The starting design is a 94-residue helical minibinder set against a RimJ/RimL family protein N-acetyltransferase. Its structures and binding outcomes all come from computer modeling, with nothing measured.

Target: MQEIVYENTPGLIAWAEAHILGVHFRPDAKAIGHARDGELTGVVVFDTFTTTDCLLAVASDGGHRFLSRAFIVHVFAYPFLQLGYKRVTSLISADNEPSIRLCSKIGFQREGTMRRASEKGEDLLVFGMLREECRWLRPSRKPARLAL

Starting design: DDEEEEKILYFLIISVLNGYFVPGELSREEKIERILEVASMYSEFVSDELKELIKKAGESEEGVLELAEYAIENSGAPEQFKFLYKAIEERKKQ

The two are predicted to dock like this:
């Protein structure tokens, strides 16, 4: 049974920090979790809030199957609808090709590079998504059938 | 499918209202504005009953609570929003 987890923010953050090496989230971080059969499989963390943007990070148990359409809709509804933000930002190591591909598939756009910004001195790629670019908040399009 | 899209509509309404029942930055007017945007995007799934509830929510705090209860019950996953029932009950005592 799959569940979307809103409660126990400290537990969600601790899980995320345990699954992403060398990351520490700000004290005001918020999180949304995914659980299967009572066990967390992924956590999305939001922090570094401004009035228009926040950072988004993804922690997983080793895969991305928890990123169902329903879960992704909840993830983006928080910054874009609940907070009313204009954009979200993801910072991804230039060496993390799987995450770069996933970020692009979800709809983020590459905006720049922060040279040597990671703890290991890696370049961090800047990805952004504007509220109007987020397809996940709109209905899925079904192919139209032509009536002839 | 249509049933999934209806559930997502109610998820989105709940997401906006969640900040309302948990202290947040948006006013009632701002939340209704976002709910109207969602309703516009999902217009083919918005019933006459839902339209009336959104209108009432724009008019009063009691209307907001009614809309929240309705959206939670129609979301297909009311257990995930159980904490909002407690907040609604506390608001009714005021």

The binder's first helix lays Phe11, Leu12 and Val16 against target His74, Val73 and Leu81, while its Glu5 pairs with target Arg69. Its second helix reaches target Arg131 and residues 137–139, and its Phe83 rests on target Tyr6 and Glu7. Each candidate mutates the incumbent, the best binder so far, which is initially this one.

## Candidate 1

Binder Leu12, in the first helix, packs against target Val73 and Leu81; loop residue Gln80 grazes the target's N-terminal segment. Does L12E + Q80A outperform the incumbent?

Prediction: No, it underperforms badly. No reliable binding pose emerges. Burying a carboxylate among hydrophobic side chains is the likely cost, though Q80A may contribute.

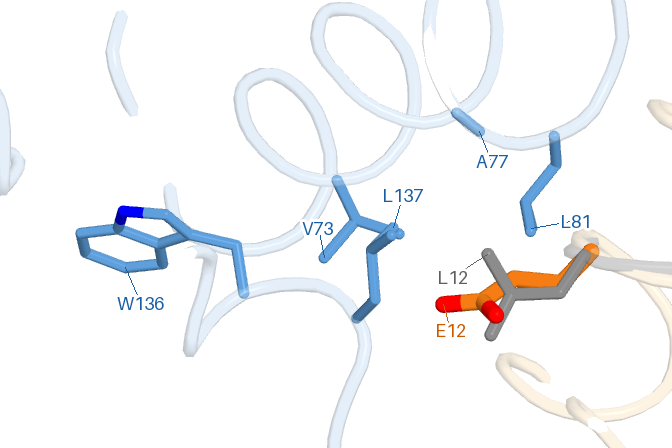
L12E overlaid on the incumbent's pose near target Val73, Leu81 and Leu137, with the old side chain gray, the new one orange and target residues blue. The close-ups each come from a single predicted structure, whose polar contacts are dashed; the discussion ignores those that don't recur across predictions.

## Candidate 2

Binder Leu12 touches target Val73 and Leu81, and second-helix Arg34 hydrogen-bonds to that leucine's backbone, near target Arg131. Should I expect L12I + R34K to boost binding?

Prediction: No, expect about the same. Ile12 contacts target Val73 and Leu137, while Lys34 packs on Leu81 without the hydrogen bond. Both mutations conserve chemistry, which probably explains the tolerance. The incumbent stays.

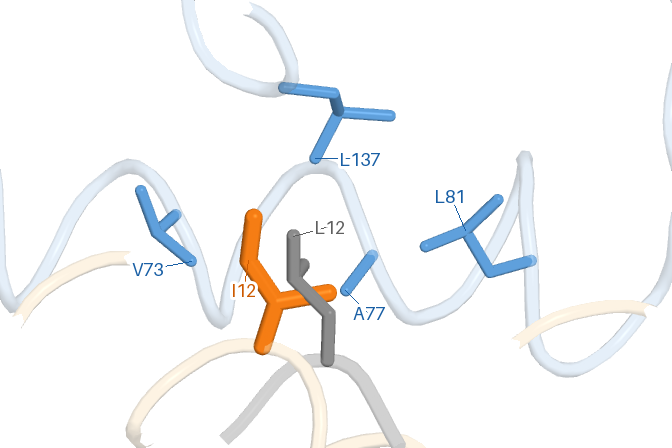
L12I beside target Val73, Leu81 and Leu137.

## Candidate 3

Binder Ser15, in the first helix, hydrogen-bonds to target Ala77's backbone. Loop residue Leu26 skims target residues 81–83, and fifth-helix Phe83 rests on target Tyr6 and Glu7. What verdict describes the effect of S15F + L26H + F83S on binding?

Prediction: Decline, and a steep one. Phe15 meets target Tyr6, His74, Ala77 and Tyr78, but the binder shifts and Ser83 only grazes Glu7. Crowding at 15 and lost aromatic packing at 83 are both plausible causes.

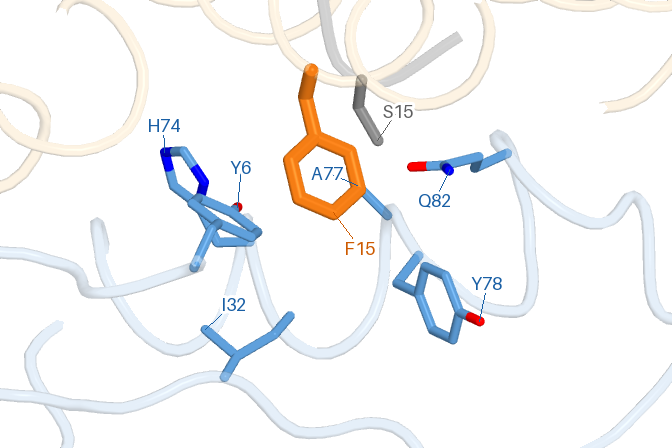
S15F among target Tyr6, His74, Ala77 and Tyr78.

## Candidate 4

Binder Leu12 sits on target Val73 and Leu81, and first-helix Asn18 brushes target Gln82. Second-helix Tyr42 packs along target residues 137–139, hydrogen-bonding to their backbone. True or false: L12M + N18T + Y42F boosts affinity?

Prediction: False; modeled affinity stays about level, and the incumbent stays. In a shifted pose, Met12 contacts target Leu81 and Leu137, and Thr18 reaches Tyr6. Phe42 loses the hydrogen bonds but still covers Arg138 and Pro139, suggesting that the ring matters more than the hydroxyl.

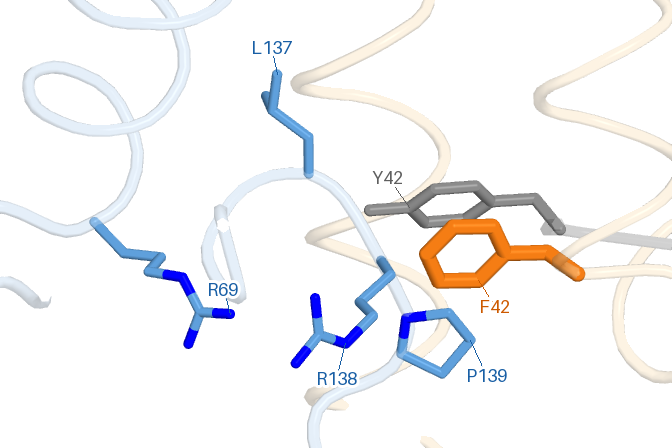
Y42F beside target Leu137, Arg138 and Pro139.

## Candidate 5

In the binder's first helix, Asp2 forms a salt bridge with target Lys142, and Leu12 touches target Val73 and Leu81. What does D2N + L12K do to the strength of the complex?

Prediction: It weakens it. The salt bridge disappears and the pose shifts. Lys12 retains hydrophobic contacts and hydrogen-bonds to the backbone of target Trp136 and Leu137, but binder Tyr42 loses its hold on Leu137. Lysine's long stem may partly substitute for leucine, though its charge probably suits the site poorly.

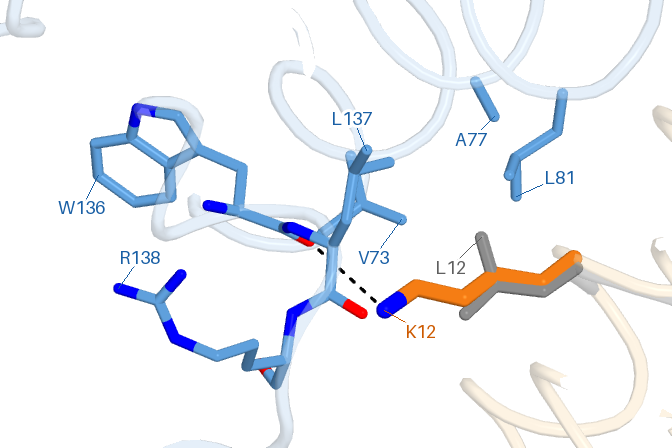
L12K near target Val73, Leu81, Trp136 and Leu137.

## Candidate 6

In the binder's second helix, Glu37 pairs with target Arg131, and Tyr42 lies along target residues 137–139. Does E37H + Y42T outperform the incumbent?

Prediction: No, it falls far behind. The model cannot place it with confidence. Histidine lacks the negative charge and threonine lacks the broad ring, so either loss could be responsible.

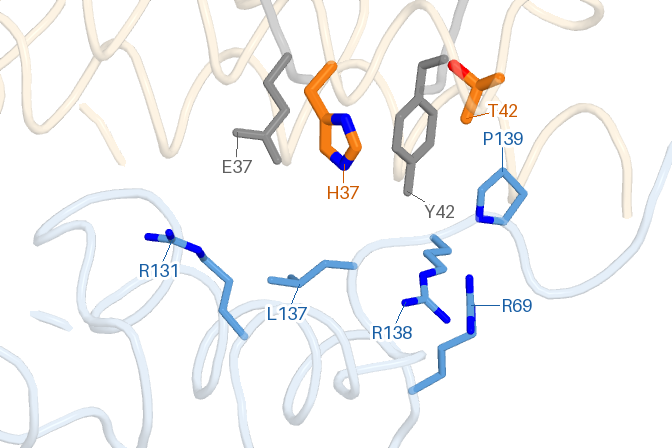
E37H + Y42T near target Arg131, Leu137, Arg138 and Pro139.

## Candidate 7

Binder Leu12 contacts target Val73 and Leu81, while Tyr42 covers target residues 137–139. Should I expect L12Y + Y42L to boost binding?

Prediction: No, expect a sharp decline. No dependable pose is found. Swapping these side chains may overfill the space at 12 while leaving too little coverage at 42.

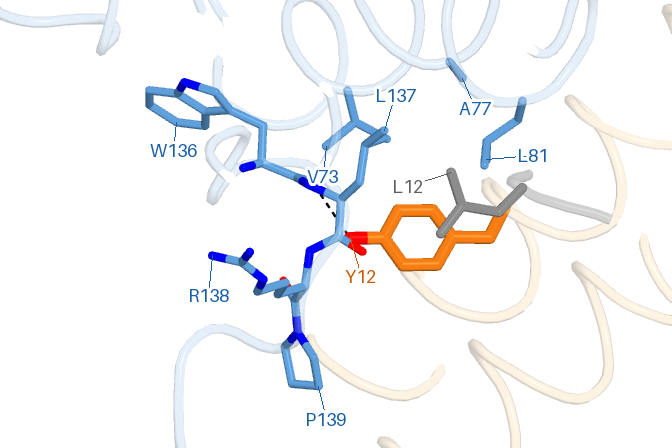
L12Y near target Val73, Ala77, Leu81 and Leu137.

## Candidate 8

Binder Glu4, in the first helix, grazes target Arg69; Ser15 bonds to target Ala77's backbone; Tyr42 covers target residues 137–139. How does E4R + S15Y + Y42E affect binding?

Prediction: Decline, a large one. Its placement is uncertain. Possible causes include repulsion between Arg4 and target Arg69, bulk at 15 and the missing ring at 42.

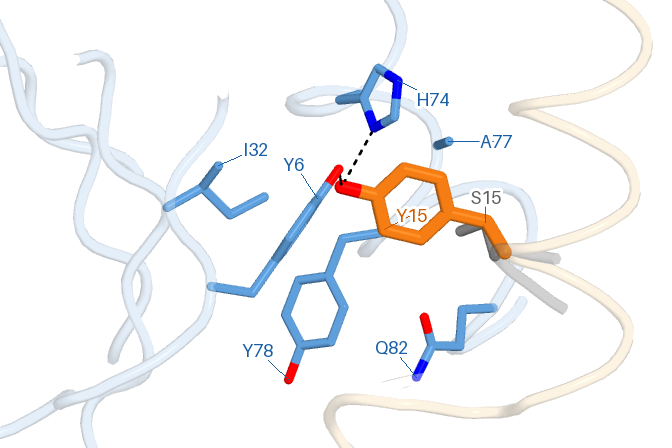
S15Y among target Tyr6, His74, Ala77 and Tyr78.

## Candidate 9

Binder Phe11 packs on target His74, Gln80 skims the target's N-terminal segment, and fifth-helix Glu90 makes no steady contact. True or false: F11N + Q80L + E90K boosts affinity?

Prediction: True, modeled affinity rises, making this the incumbent. Asn11 keeps the packing on target His74 and adds a hydrogen bond. Leu80 settles against target Gln2, Glu3 and Ile4, while Lys90 makes no lasting contact. A polar partner for histidine and a nonpolar one for the strand may both help.

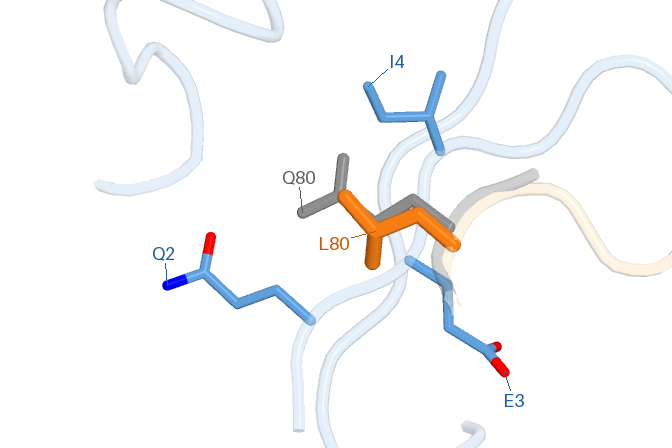
Q80L beside target Gln2, Glu3 and Ile4, with the earlier binder overlaid on the candidate's pose.

## Candidate 10

Binder Leu12 now contacts target Val73 and Leu137, and second-helix Val38 touches target Leu81. What does L12W + V38I do to the strength of the complex?

Prediction: It weakens it greatly. Trp12 touches target Val73, Ala77, Leu81 and Leu137, and Ile38 stays on Leu81, but binder Lys82 loses a salt bridge with target Glu3. The added bulk probably spoils the fit despite touching more residues.

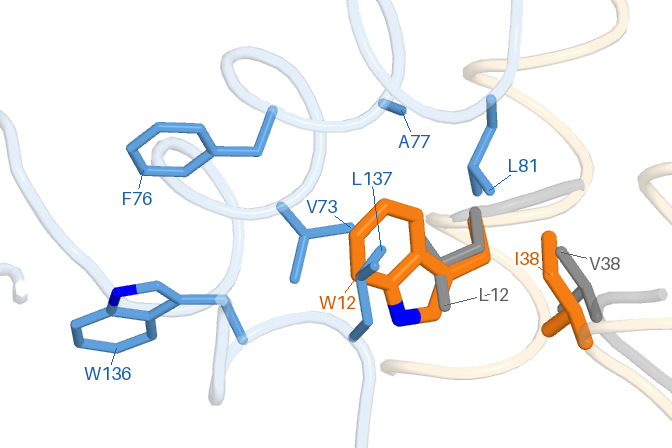
L12W + V38I near target Val73, Ala77, Leu81 and Leu137.

## Candidate 11

Binder Glu5 pairs with target Arg69, packs on Pro139 and hydrogen-bonds to Ser140. One turn along, binder Ile8 contacts target Arg69 and Val73. Does E5D + I8A outperform the incumbent?

Prediction: Yes, and it takes over. Asp5 preserves those interactions and also packs on target Ser140. Ala8 barely reaches its former partners, while binder Asn11 gains contact with target Ala70. Shorter side chains may let the helix sit more snugly.

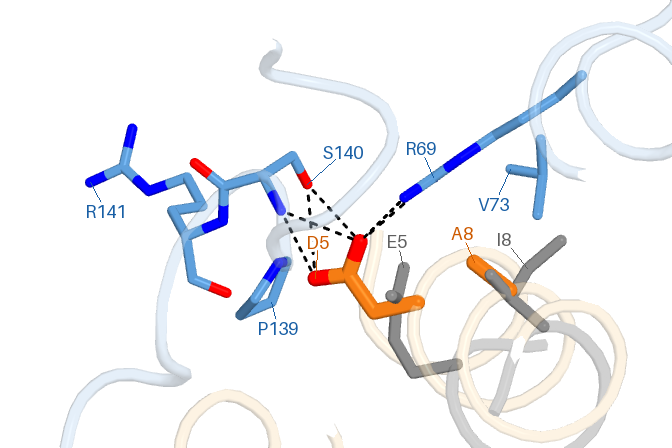
E5D + I8A beside target Arg69, Val73, Pro139 and Ser140.

## Candidate 12

Neither binder Ala77, in a loop, nor Tyr85, in the fifth helix, steadily touches the target. Should I expect A77Q + Y85R to boost binding?

Prediction: Yes, a boost is likely, and both mutations carry forward. Gln77 only brushes target Ala70 and Arg85 makes no steady contact, so the contacts leave the gain unexplained.

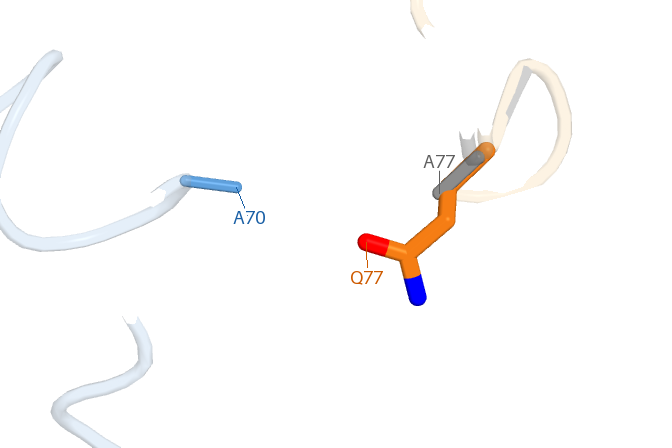
A77Q near target Ala70.

## Candidate 13

Binder Tyr42 packs on and hydrogen-bonds to the target's 137–139 stretch, and Gln77 brushes target Ala70. What verdict describes the effect of Y42P + Q77V on binding?

Prediction: Decline, a severe one. No convincing pose results. Proline is the likelier cause, since it removes the aromatic ring and can disrupt a helix.

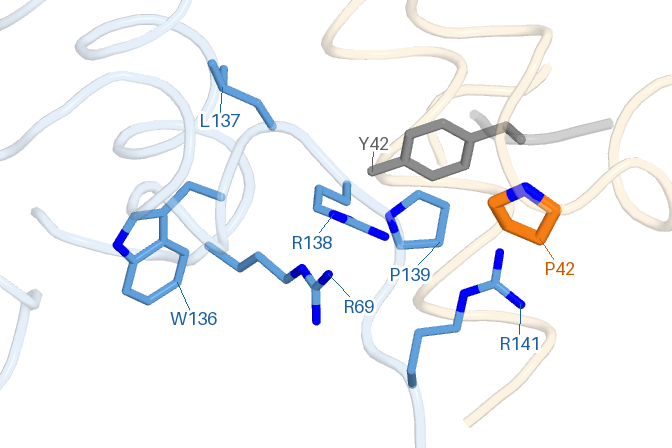
Y42P near target Leu137, Arg138 and Pro139.

## Candidate 14

Binder Phe21, in the first helix, and Lys31 and Ile32, in the second, lack steady target contacts. True or false: F21L + K31M + I32V boosts affinity?

Prediction: True, modeled affinity goes up, and this becomes the incumbent. The new residues also stay off the target, but binder Ser15 gains a hydrogen bond to target Gln82, and binder Glu25 gains one to target Tyr78. Repacking within the binder may reposition these side chains.

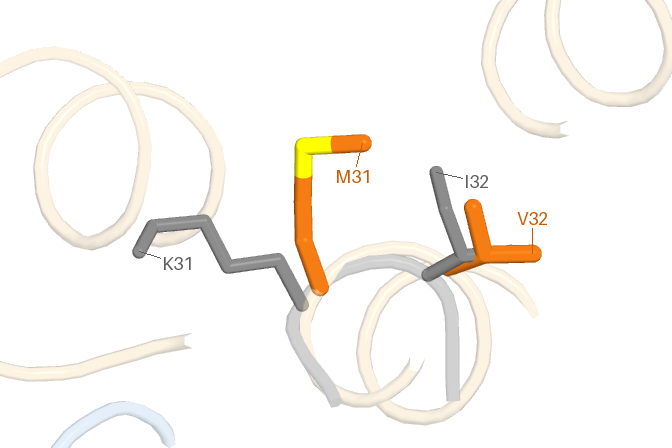
K31M + I32V, with no target residue near enough to draw.

## Candidate 15

Binder Asn18 now packs against target Tyr6. What does N18A do to the strength of the complex?

Prediction: It strengthens it, and the mutation is kept. Ala18 still touches target Tyr6. Binder Asn11 gains contact with target Val73 and binder Ser15 with target His74, though binder Phe81 leaves target Ile4. Small and helix-favoring, alanine may help the first helix settle.

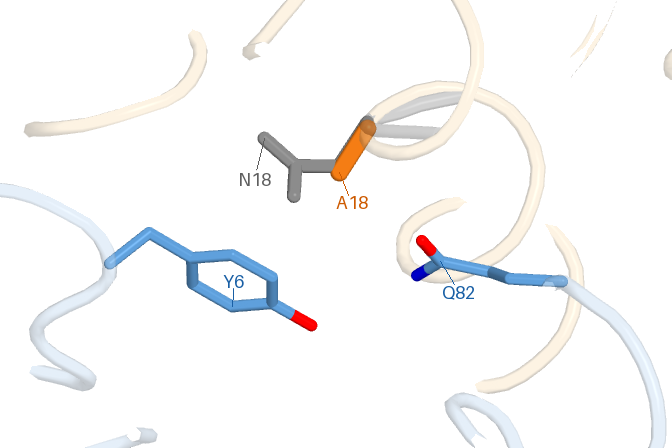
N18A beside target Tyr6 and Gln82.

## Candidate 16

Binder Leu12 contacts target Val73 and Leu137, while first-helix Ile14 and loop residue Phe81 both pack on target His74. Does L12W + I14N + F81Q outperform the incumbent?

Prediction: No, it underperforms by a wide margin. The model finds no trustworthy pose. Tryptophan may again crowd position 12, and two polar replacements probably reduce packing around target His74.

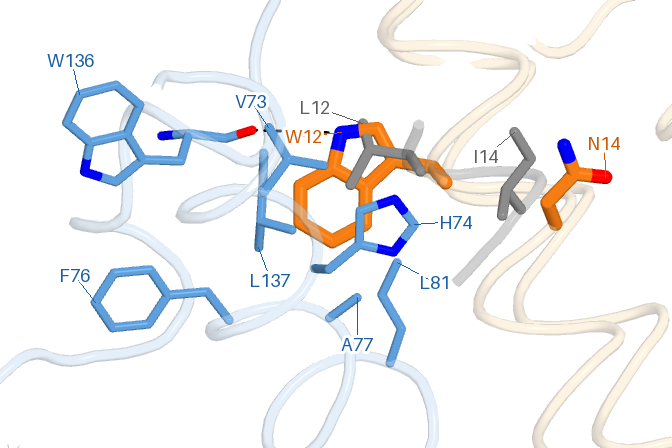
L12W + I14N near target Val73, His74, Leu81 and Leu137.

## What the target favors

Candidate 15 is the best overall, with a confidently modeled interface and far better predicted binding than the start. It carries E5D + I8A + F11N + N18A + F21L + K31M + I32V + A77Q + Q80L + Y85R + E90K.

Final design: DDEEDEKALYNLIISVLAGYLVPGELSREEMVERILEVASMYSEFVSDELKELIKKAGESEEGVLELAEYAIENSGQPELFKFLRKAIEKRKKQ

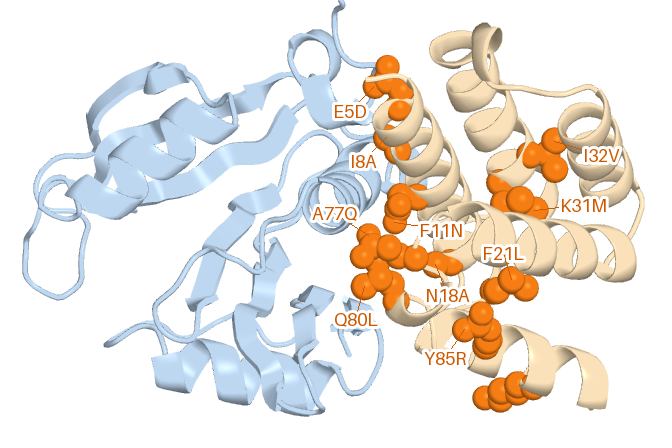
The final complex, with the target pale blue, the binder pale orange and side chains that differ from the start as orange spheres.

Only N18A is tested alone, so most preferences are inferred from combinations. The predictions favor a medium-sized hydrophobic residue at binder position 12 (leucine, isoleucine or methionine) for the patch around target Val73, Leu81 and Leu137. They also favor an aromatic ring at 42, against target Arg138 and Pro139. Small residues at 8, 15 and 18 suit the first helix's contact face, with binder Asn11 and Ile14 meeting target His74.

Around this center, the favored design keeps acids at 5 and 37 for target Arg69 and Arg131, and hydrophobic Leu80 and Phe83 against the target's N-terminal segment. The predictions argue against charged or aromatic residues at 12, bulky rings at 15, and giving up the ring at 42.